# Substitutions in a minibinder against a DinB-like protein

The target is a DinB-like domain-containing protein from Bacillales.

Target sequence: MTFSTVLPIWQAIQERFHKTAKALSEEDLSLQIGSTSIESLLRHNAEVEFMFADWFFGRSIPEECNNAKSPGLVDNNKSFACLEELVDLLKASNANLIEAMRELPEEAWHQSVESPMGASTPLEAVGRLMYHTGIHSGQISLIQKNARI

Starting binder: SRLDRPLNPAERRLLASFRRLMRRMLREAGGSRAGTRSIRRSFTVAARVRAHEDPAIDADRVLHALEQ

Structure prediction before any mutation:
């Protein structure tokens, strides 16, 4: 039903995004324009995936993710030690969201949920998240191209 | 400072929505420290996402106003 239709589309986007992340070098992580670094974009993307699972799919964010001082899924005050850790974080956030989508009853996909993002159905929310992932993929490409000049 | 400038209409609509929902969520959390941190982080993330979707929105400006 809705989950089985959404999943392959979501996975196609995630496969492209994860391929982009895996192709980065360790040196790429610190590349930035203004205050926006590639590392921060990867971390933010994972954070948004965890938040959407909570807001729209009923899958609570682990307490560790909400505490900037704890090792966990996201740490706003600290860079990861390496690209592998960021890629693992992206894999974890994607897996958590897919599991949340799998568990959501069909009727709930179409019922409006109020959230910090506004009122949205879970179906619309996944569409917004696909758009958001595309924005970050494009931003990473532009940062890399700017650095090669 | 860009944190002190008047909010534009898109930012004002977002701030009004954030205030309404955050107050409700904080009431439902019952004063829990962990719940309060989670809620405030949720709105920080939401502001950043909205700024990525709409160039008229400055996330830092909206979050500054939300802190009052």
């Amino acid at each position: 039903m809705t989950f089985s239709t959404v999943l392959p589309i979501w996975q196609a986007i995630q496969e492209r995004f994860h391929k982009t992340a895996k192709a980065l070098s360790e040196e790429d992580l610190s590349l930035q324009i203004g205050s926006t670094s590639i590392e921060s974009l990867l971390r933010h993307n994972a954070e948004v995936e965890f938040m959407f699972a909570d807001w729209f799919f009923g899958r609570s964010i682990p307490e560790e993710c909400n505490n900037a001082k704890s090792p966990g899924l996201v740490d706003n005050n600290k860079s990861f030690a390496c690209l592998e850790e960021l890629v693992d974080l992206l894999k974890a956030s994607n897996a958590n969201l897919i599991e949340a989508m799998r568990e959501l009853p069909e009727e709930a996909w179409h019922q409006s949920v109020e959230s910090p993002m506004g009122a949205s159905t879970p179906l619309e929310a996944v569409g917004r998240l696909m758009y958001h992932t595309g924005i970050h993929s494009g931003q990473i490409s532009l940062i890399q191209k700017n650095a090669r000049i | 400072s860009r944190l002190d400038r008047p909010l534009n209409p898109a930012e004002r609509r977002l701030l009004a929505s954030f205030r309404r929902l955050m107050r409700r969520m904080l009431r439902e959390a019952g004063g829990s420290r962990a719940g309060t941190r989670s809620i405030r982080r949720s709105f920080t993330v939401a502001a950043r996402v909205r700024a990525h979707e709409d160039p008229a929105i400055d996330a830092d400006r909206v979050l500054h106003a939300l802190e009052q």

Nothing here is measured in a laboratory: the structures are predictions, and every outcome rests on a computed score.

## Step 1: R41W+S42Y+V45Y

On the binder's second helix, Arg41 meets target Met51 and Asn66, Ser42 hydrogen-bonds to target Trp55, and Val45 lies against target Glu47, Val48 and Met51. What if all become aromatic?

Predicted binding is greatly reduced, and the start remains the running best. The binder can no longer be placed reliably, perhaps because the rings crowd this face.

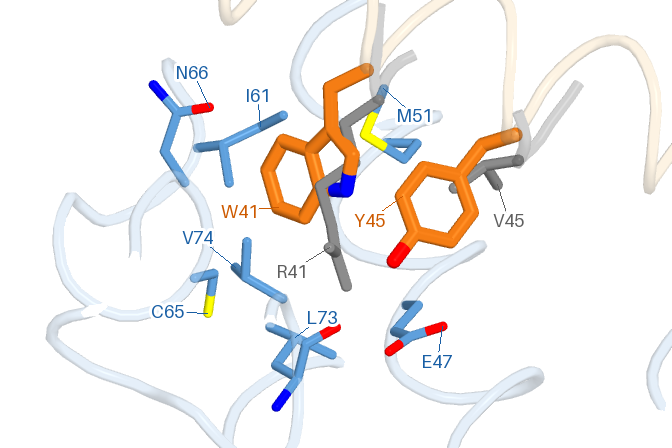
R41W and V45Y near target Glu47, Met51 and Asn66, with old side chains gray, new ones orange and target residues blue. Only one of the repeated predictions is pictured each time, with dashes for its possible hydrogen bonds; a bond that most other predictions lack is treated as absent in the text.

## Step 2: F43L+A46I

Binder Phe43 and Ala46 both rest on Pro116, in a target loop. How do leucine and isoleucine compare?

The pair is expected to hurt. Leu43 has no lasting contact, Ile46 meets target Met117, and the binder shifts, breaking its Arg24 salt bridge to target Glu114. The original packing around the proline may hold the binder in position.

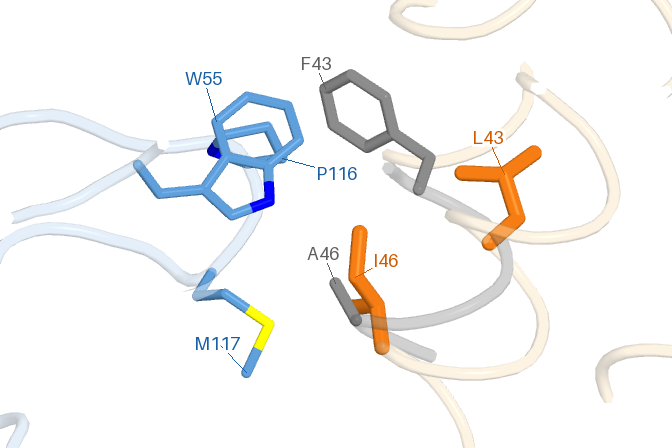
F43L and A46I beside target Trp55, Pro116 and Met117.

## Step 3: F43W+E53Y

Binder Phe43 touches target Pro116, while Glu53 forms a salt bridge with target Arg128. What do larger aromatic side chains do here?

This variant is far inferior by the score, and its placement is uncertain. Added bulk, the lost charge pair or both could be responsible.

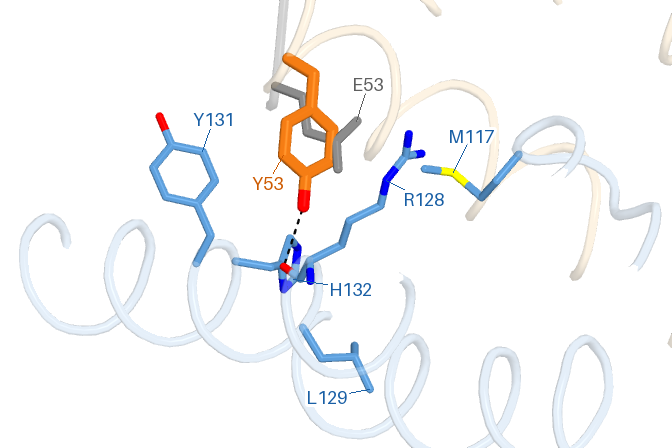
E53Y with target Arg128, Tyr131 and His132.

## Step 4: L21V+R37Y

Leu21, on the binder's first helix, lies along target Glu114, Ser115 and Pro116; Arg37, on the second, has no regular partner. Do valine and tyrosine make a difference?

Predicted binding is essentially unchanged, so neither is kept. Val21 loses the proline and Tyr37 only grazes target Asn66. Binder Met25 now reaches the proline, possibly compensating.

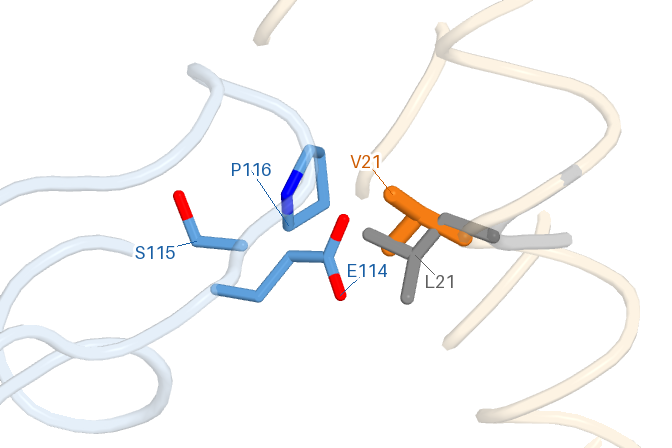
L21V alongside target Glu114, Ser115 and Pro116.

## Step 5: S38Q+V49N

Binder Ser38 makes no stable contact, whereas Val49 nestles among target Val48, Met117 and His132. What happens with amide side chains at both positions?

The result is expected to be a weaker binder. Gln38 skims the surface around target Met51, and Asn49 keeps valine's neighbors while hydrogen-bonding to target His44. That bond may not repay the cost of burying a polar group in a largely nonpolar spot.

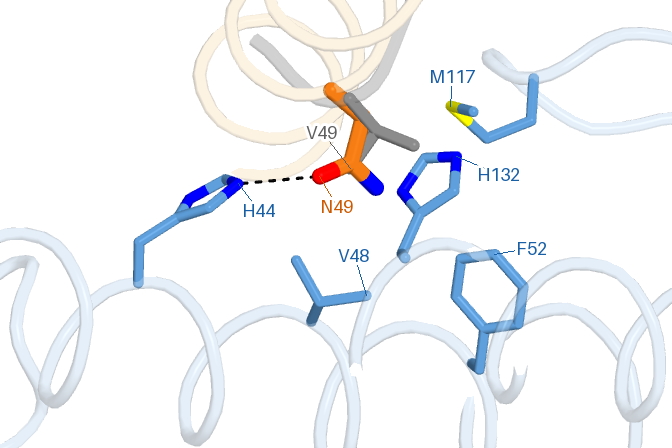
V49N among target His44, Val48, Met117 and His132.

## Step 6: F18I+F43V

Target Pro116 is brushed by Phe18, from the binder's first helix, and pressed by binder Phe43. How do smaller, branched residues fare?

They are predicted to weaken binding. Neither stays in contact with the target, and the binder moves, again suggesting that aromatic packing on the proline steadies it.

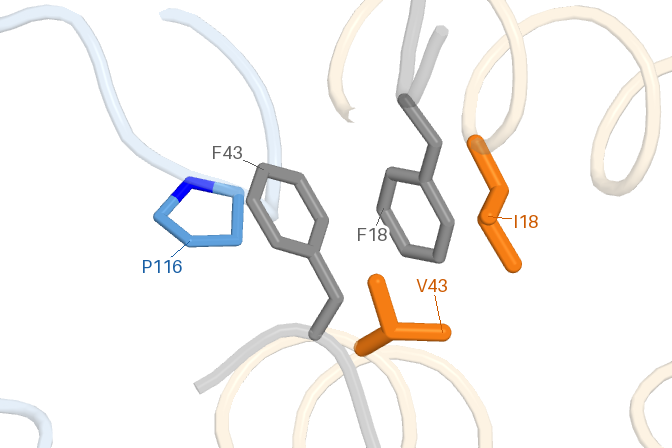
F18I and F43V around target Pro116.

## Step 7: S42Q+H52D

Binder Ser42 hydrogen-bonds to target Trp55, and His52 leans on target His44 and His136. What follows from glutamine and aspartate?

Predicted binding is improved, making this the running best. Gln42 retains the hydrogen bond and also reaches target Met51. Asp52 hydrogen-bonds to target His44, His132 and His136. A compact carboxylate plausibly suits these clustered histidines, though the effects of the substitutions cannot be separated.

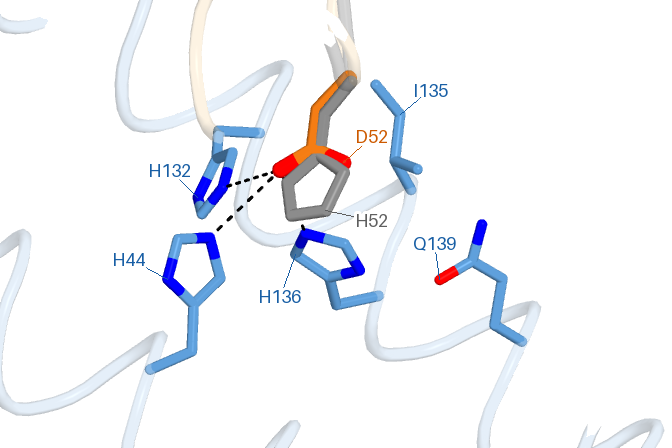
H52D with target His44, His132 and His136.

## Step 8: V49A+D52S+E53H

Binder Val49 sits against target Val48, Met117 and His132, Asp52 bonds to the target histidines, and Glu53 pairs with target Arg128. What if the valine shrinks and both acids are replaced?

A much weaker binder is expected. Ala49 keeps only Met117, Ser52 meets target Ile135 instead of the histidines, and His53 touches Arg128 without a salt bridge. The losses of packing and polar bonds probably add up.

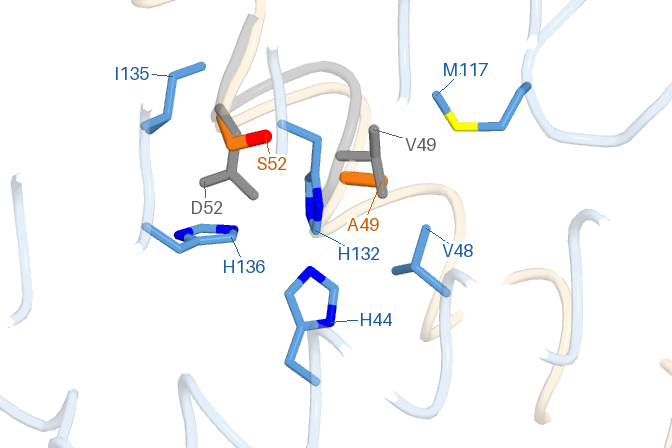
V49A and D52S near target Val48, Met117, His132 and Ile135.

## Step 9: L21I+F43I+A46V

Binder Leu21, Phe43 and Ala46 all contact target Pro116. How does that loop respond to side chains that branch next to the backbone?

The combination is inferior by the score. Val46 touches target Trp55, Pro116 and Met117, but Ile21 scarcely reaches the proline and Ile43 loses it. The added packing apparently fails to cover the losses.

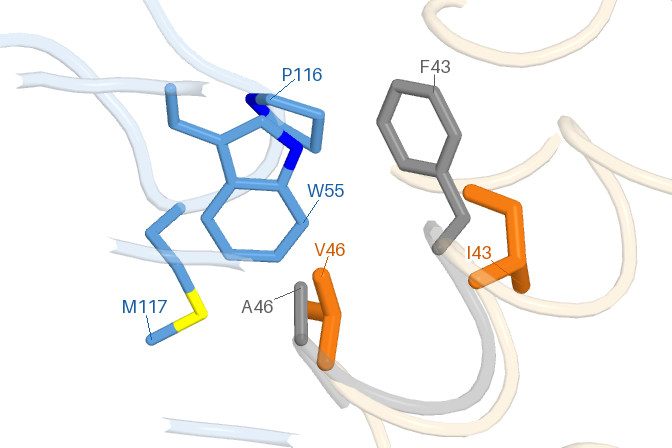
F43I and A46V by target Trp55, Pro116 and Met117.

## Step 10: F18M+R50P

Binder Phe18 grazes target Pro116, and Arg50 rests on target Met117, close to the similarly charged target Arg128. What do methionine and proline bring?

Predicted binding is reduced. Met18 settles against Pro116 and Pro50 retains Met117, but binder Gln42 loses its hold on target Trp55. Proline lacks a backbone amide hydrogen and may distort the binder's second helix.

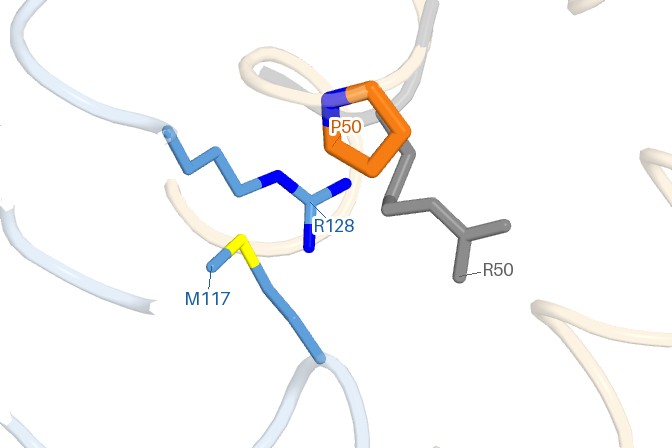
R50P next to target Met117 and Arg128.

## Step 11: V49S+D52L

Binder Val49 contacts target Val48, Met117 and His132, while Asp52 bonds to the histidine cluster. What if the first turns polar and the second nonpolar?

This exchange is expected to hurt. Ser49 retains only Met117. Leu52 touches target Leu41, His44 and His136 and makes a backbone hydrogen bond with target Gln139, but the histidine bonds disappear. Each site seems to prefer its previous chemistry.

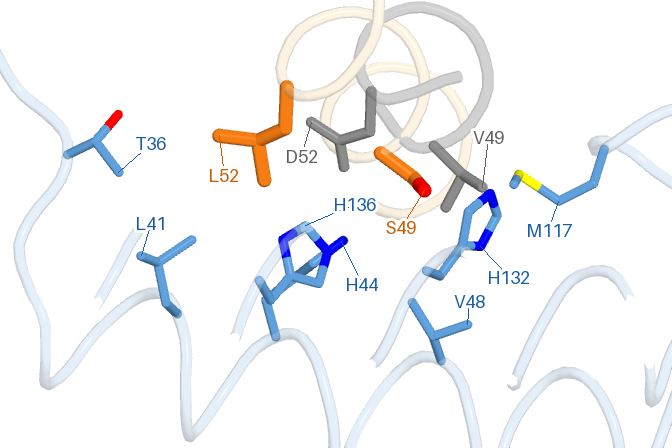
V49S and D52L amid target Leu41, His44, Met117 and His136.

## Step 12: R41K+V45T

In the running best, Arg41 forms a salt bridge with target Glu47 and touches target Pro71, and Val45 meets target Glu47 and Met51. Do similarly shaped replacements matter?

Predicted binding stays about level, and the running best stands. Lys41 preserves the salt bridge and hydrogen-bonds to the backbone of target Cys65, while Thr45 keeps Met51. Conserving charge and shape probably explains the tolerance.

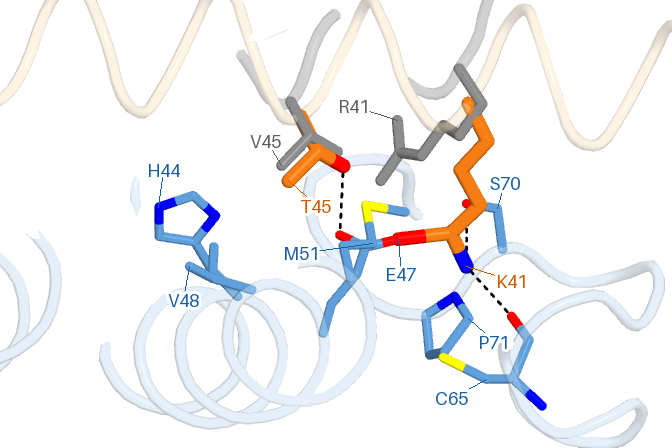
R41K and V45T with target Glu47, Met51 and Cys65.

## Step 13: R41A+V49I

Binder Arg41 pairs with target Glu47, and Val49 lies among target Val48, Met117 and His132. What comes of trimming one and enlarging the other?

Together they are predicted to weaken binding. Ala41 touches only target Pro71, while Ile49 adds target Trp55 to valine's contacts. The missing salt bridge could be the cause, as could crowding by isoleucine.

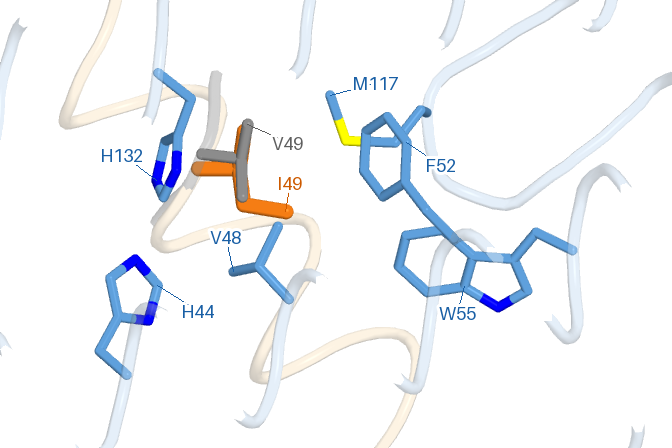
V49I among target Val48, Trp55, Met117 and His132.

## Step 14: F18W+R50Y

Binder Phe18 just reaches target Pro116, and Arg50 lies on target Met117 near target Arg128. How do tryptophan and tyrosine compare?

The variant is superior by the score and becomes the running best. Trp18 and Tyr50 hydrogen-bond to the backbones of Pro116 and Met117, respectively, and pack against those residues. Tyr50 also lies against Arg128, plausibly replacing charge repulsion with a favorable contact.

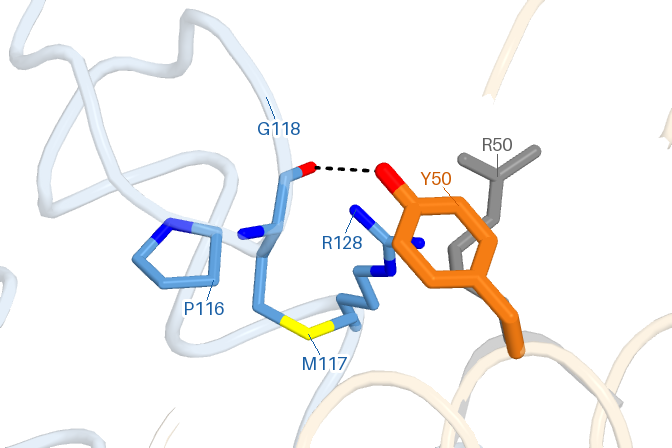
R50Y beside target Met117, Gly118 and Arg128.

## Step 15: W18F+M22F+R61V

Binder Trp18 bonds to the backbone of target Pro116, while Met22 on the first helix and Arg61 on the third have no persistent target contact. What if Phe18 returns, joined by Phe22 and Val61?

A stronger binder is expected, and all three substitutions carry forward. Phe18 merely brushes the proline, and the others still lack target partners, so their own contacts do not explain the gain. The effect may be indirect: binder Arg20 gains a salt bridge to target Glu114, and binder Arg41 and Val45 reach target Asn66 and Trp55, respectively.

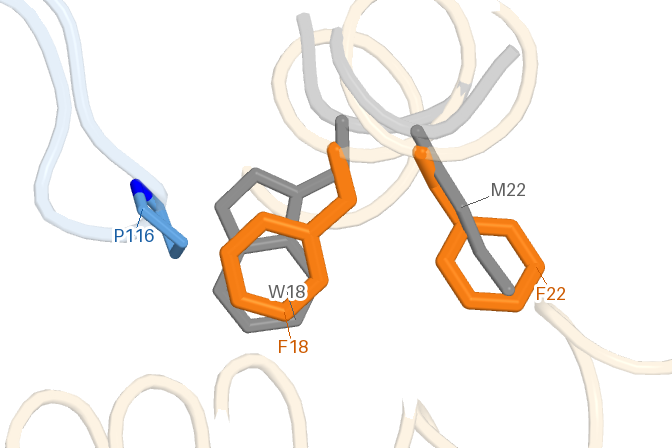
W18F and M22F with target Pro116.

## Step 16: E28R+Y50F

Binder Glu28 has no regular target partner, and Tyr50 hydrogen-bonds to the backbone of target Met117. What does reversing the former's charge and removing the latter's hydroxyl do?

Predicted binding is about unchanged, so neither is adopted. Arg28 finds no partner, and Phe50 loses the hydrogen bond but still lies against target Met117 and Arg128. The ring probably matters more than the hydroxyl.

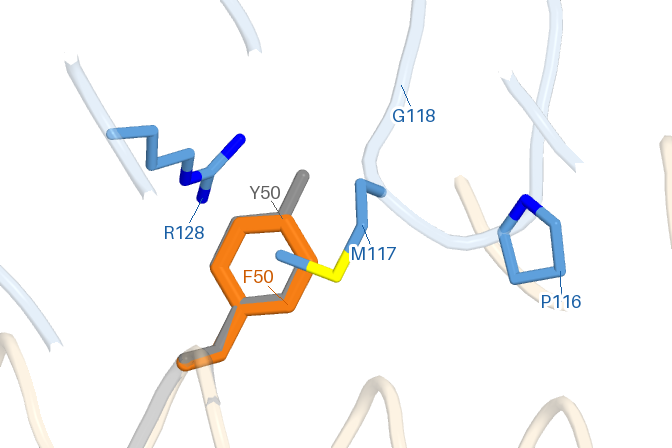
Y50F near target Met117, Gly118 and Arg128.

## What this target wants from a binder

The best design overall comes from step 15 and carries M22F+S42Q+R50Y+H52D+R61V. Its predicted binding is greatly improved over the start, and its interface is modelled with confidence.

Final binder: SRLDRPLNPAERRLLASFRRLFRRMLREAGGSRAGTRSIRRQFTVAARVYADEDPAIDADVVLHALEQ

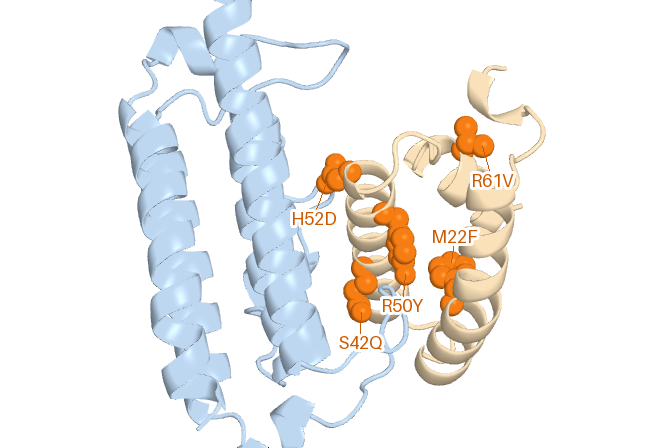
The final complex, with the target pale blue, the binder pale orange and side chains that differ from the start as orange spheres.

The predictions favor an interface carried mainly by the binder's second helix. At one end, they prefer Asp52 facing the target histidines, Glu53 paired with target Arg128, tyrosine or phenylalanine at position 50, and nonpolar Val49 against target Val48 and Met117. At the other, they favor a positive side chain at binder position 41, Gln42 against target Trp55, and compact valine or threonine at 45.

Around target Pro116, the preferred binder residues are Phe43, Ala46 and leucine or valine at 21, with binder Arg20 and Arg24 pairing with target Glu114. Binder Phe22 and Val61 accompany a predicted gain without steady target contacts.

Because the substitutions come in groups, each preference is an inference. The predictions argue against loading binder positions 41, 42 and 45 with large rings together, swapping Phe43 for an aliphatic residue, making 49 smaller or polar, putting proline at 50, and removing the acids at 52 and 53.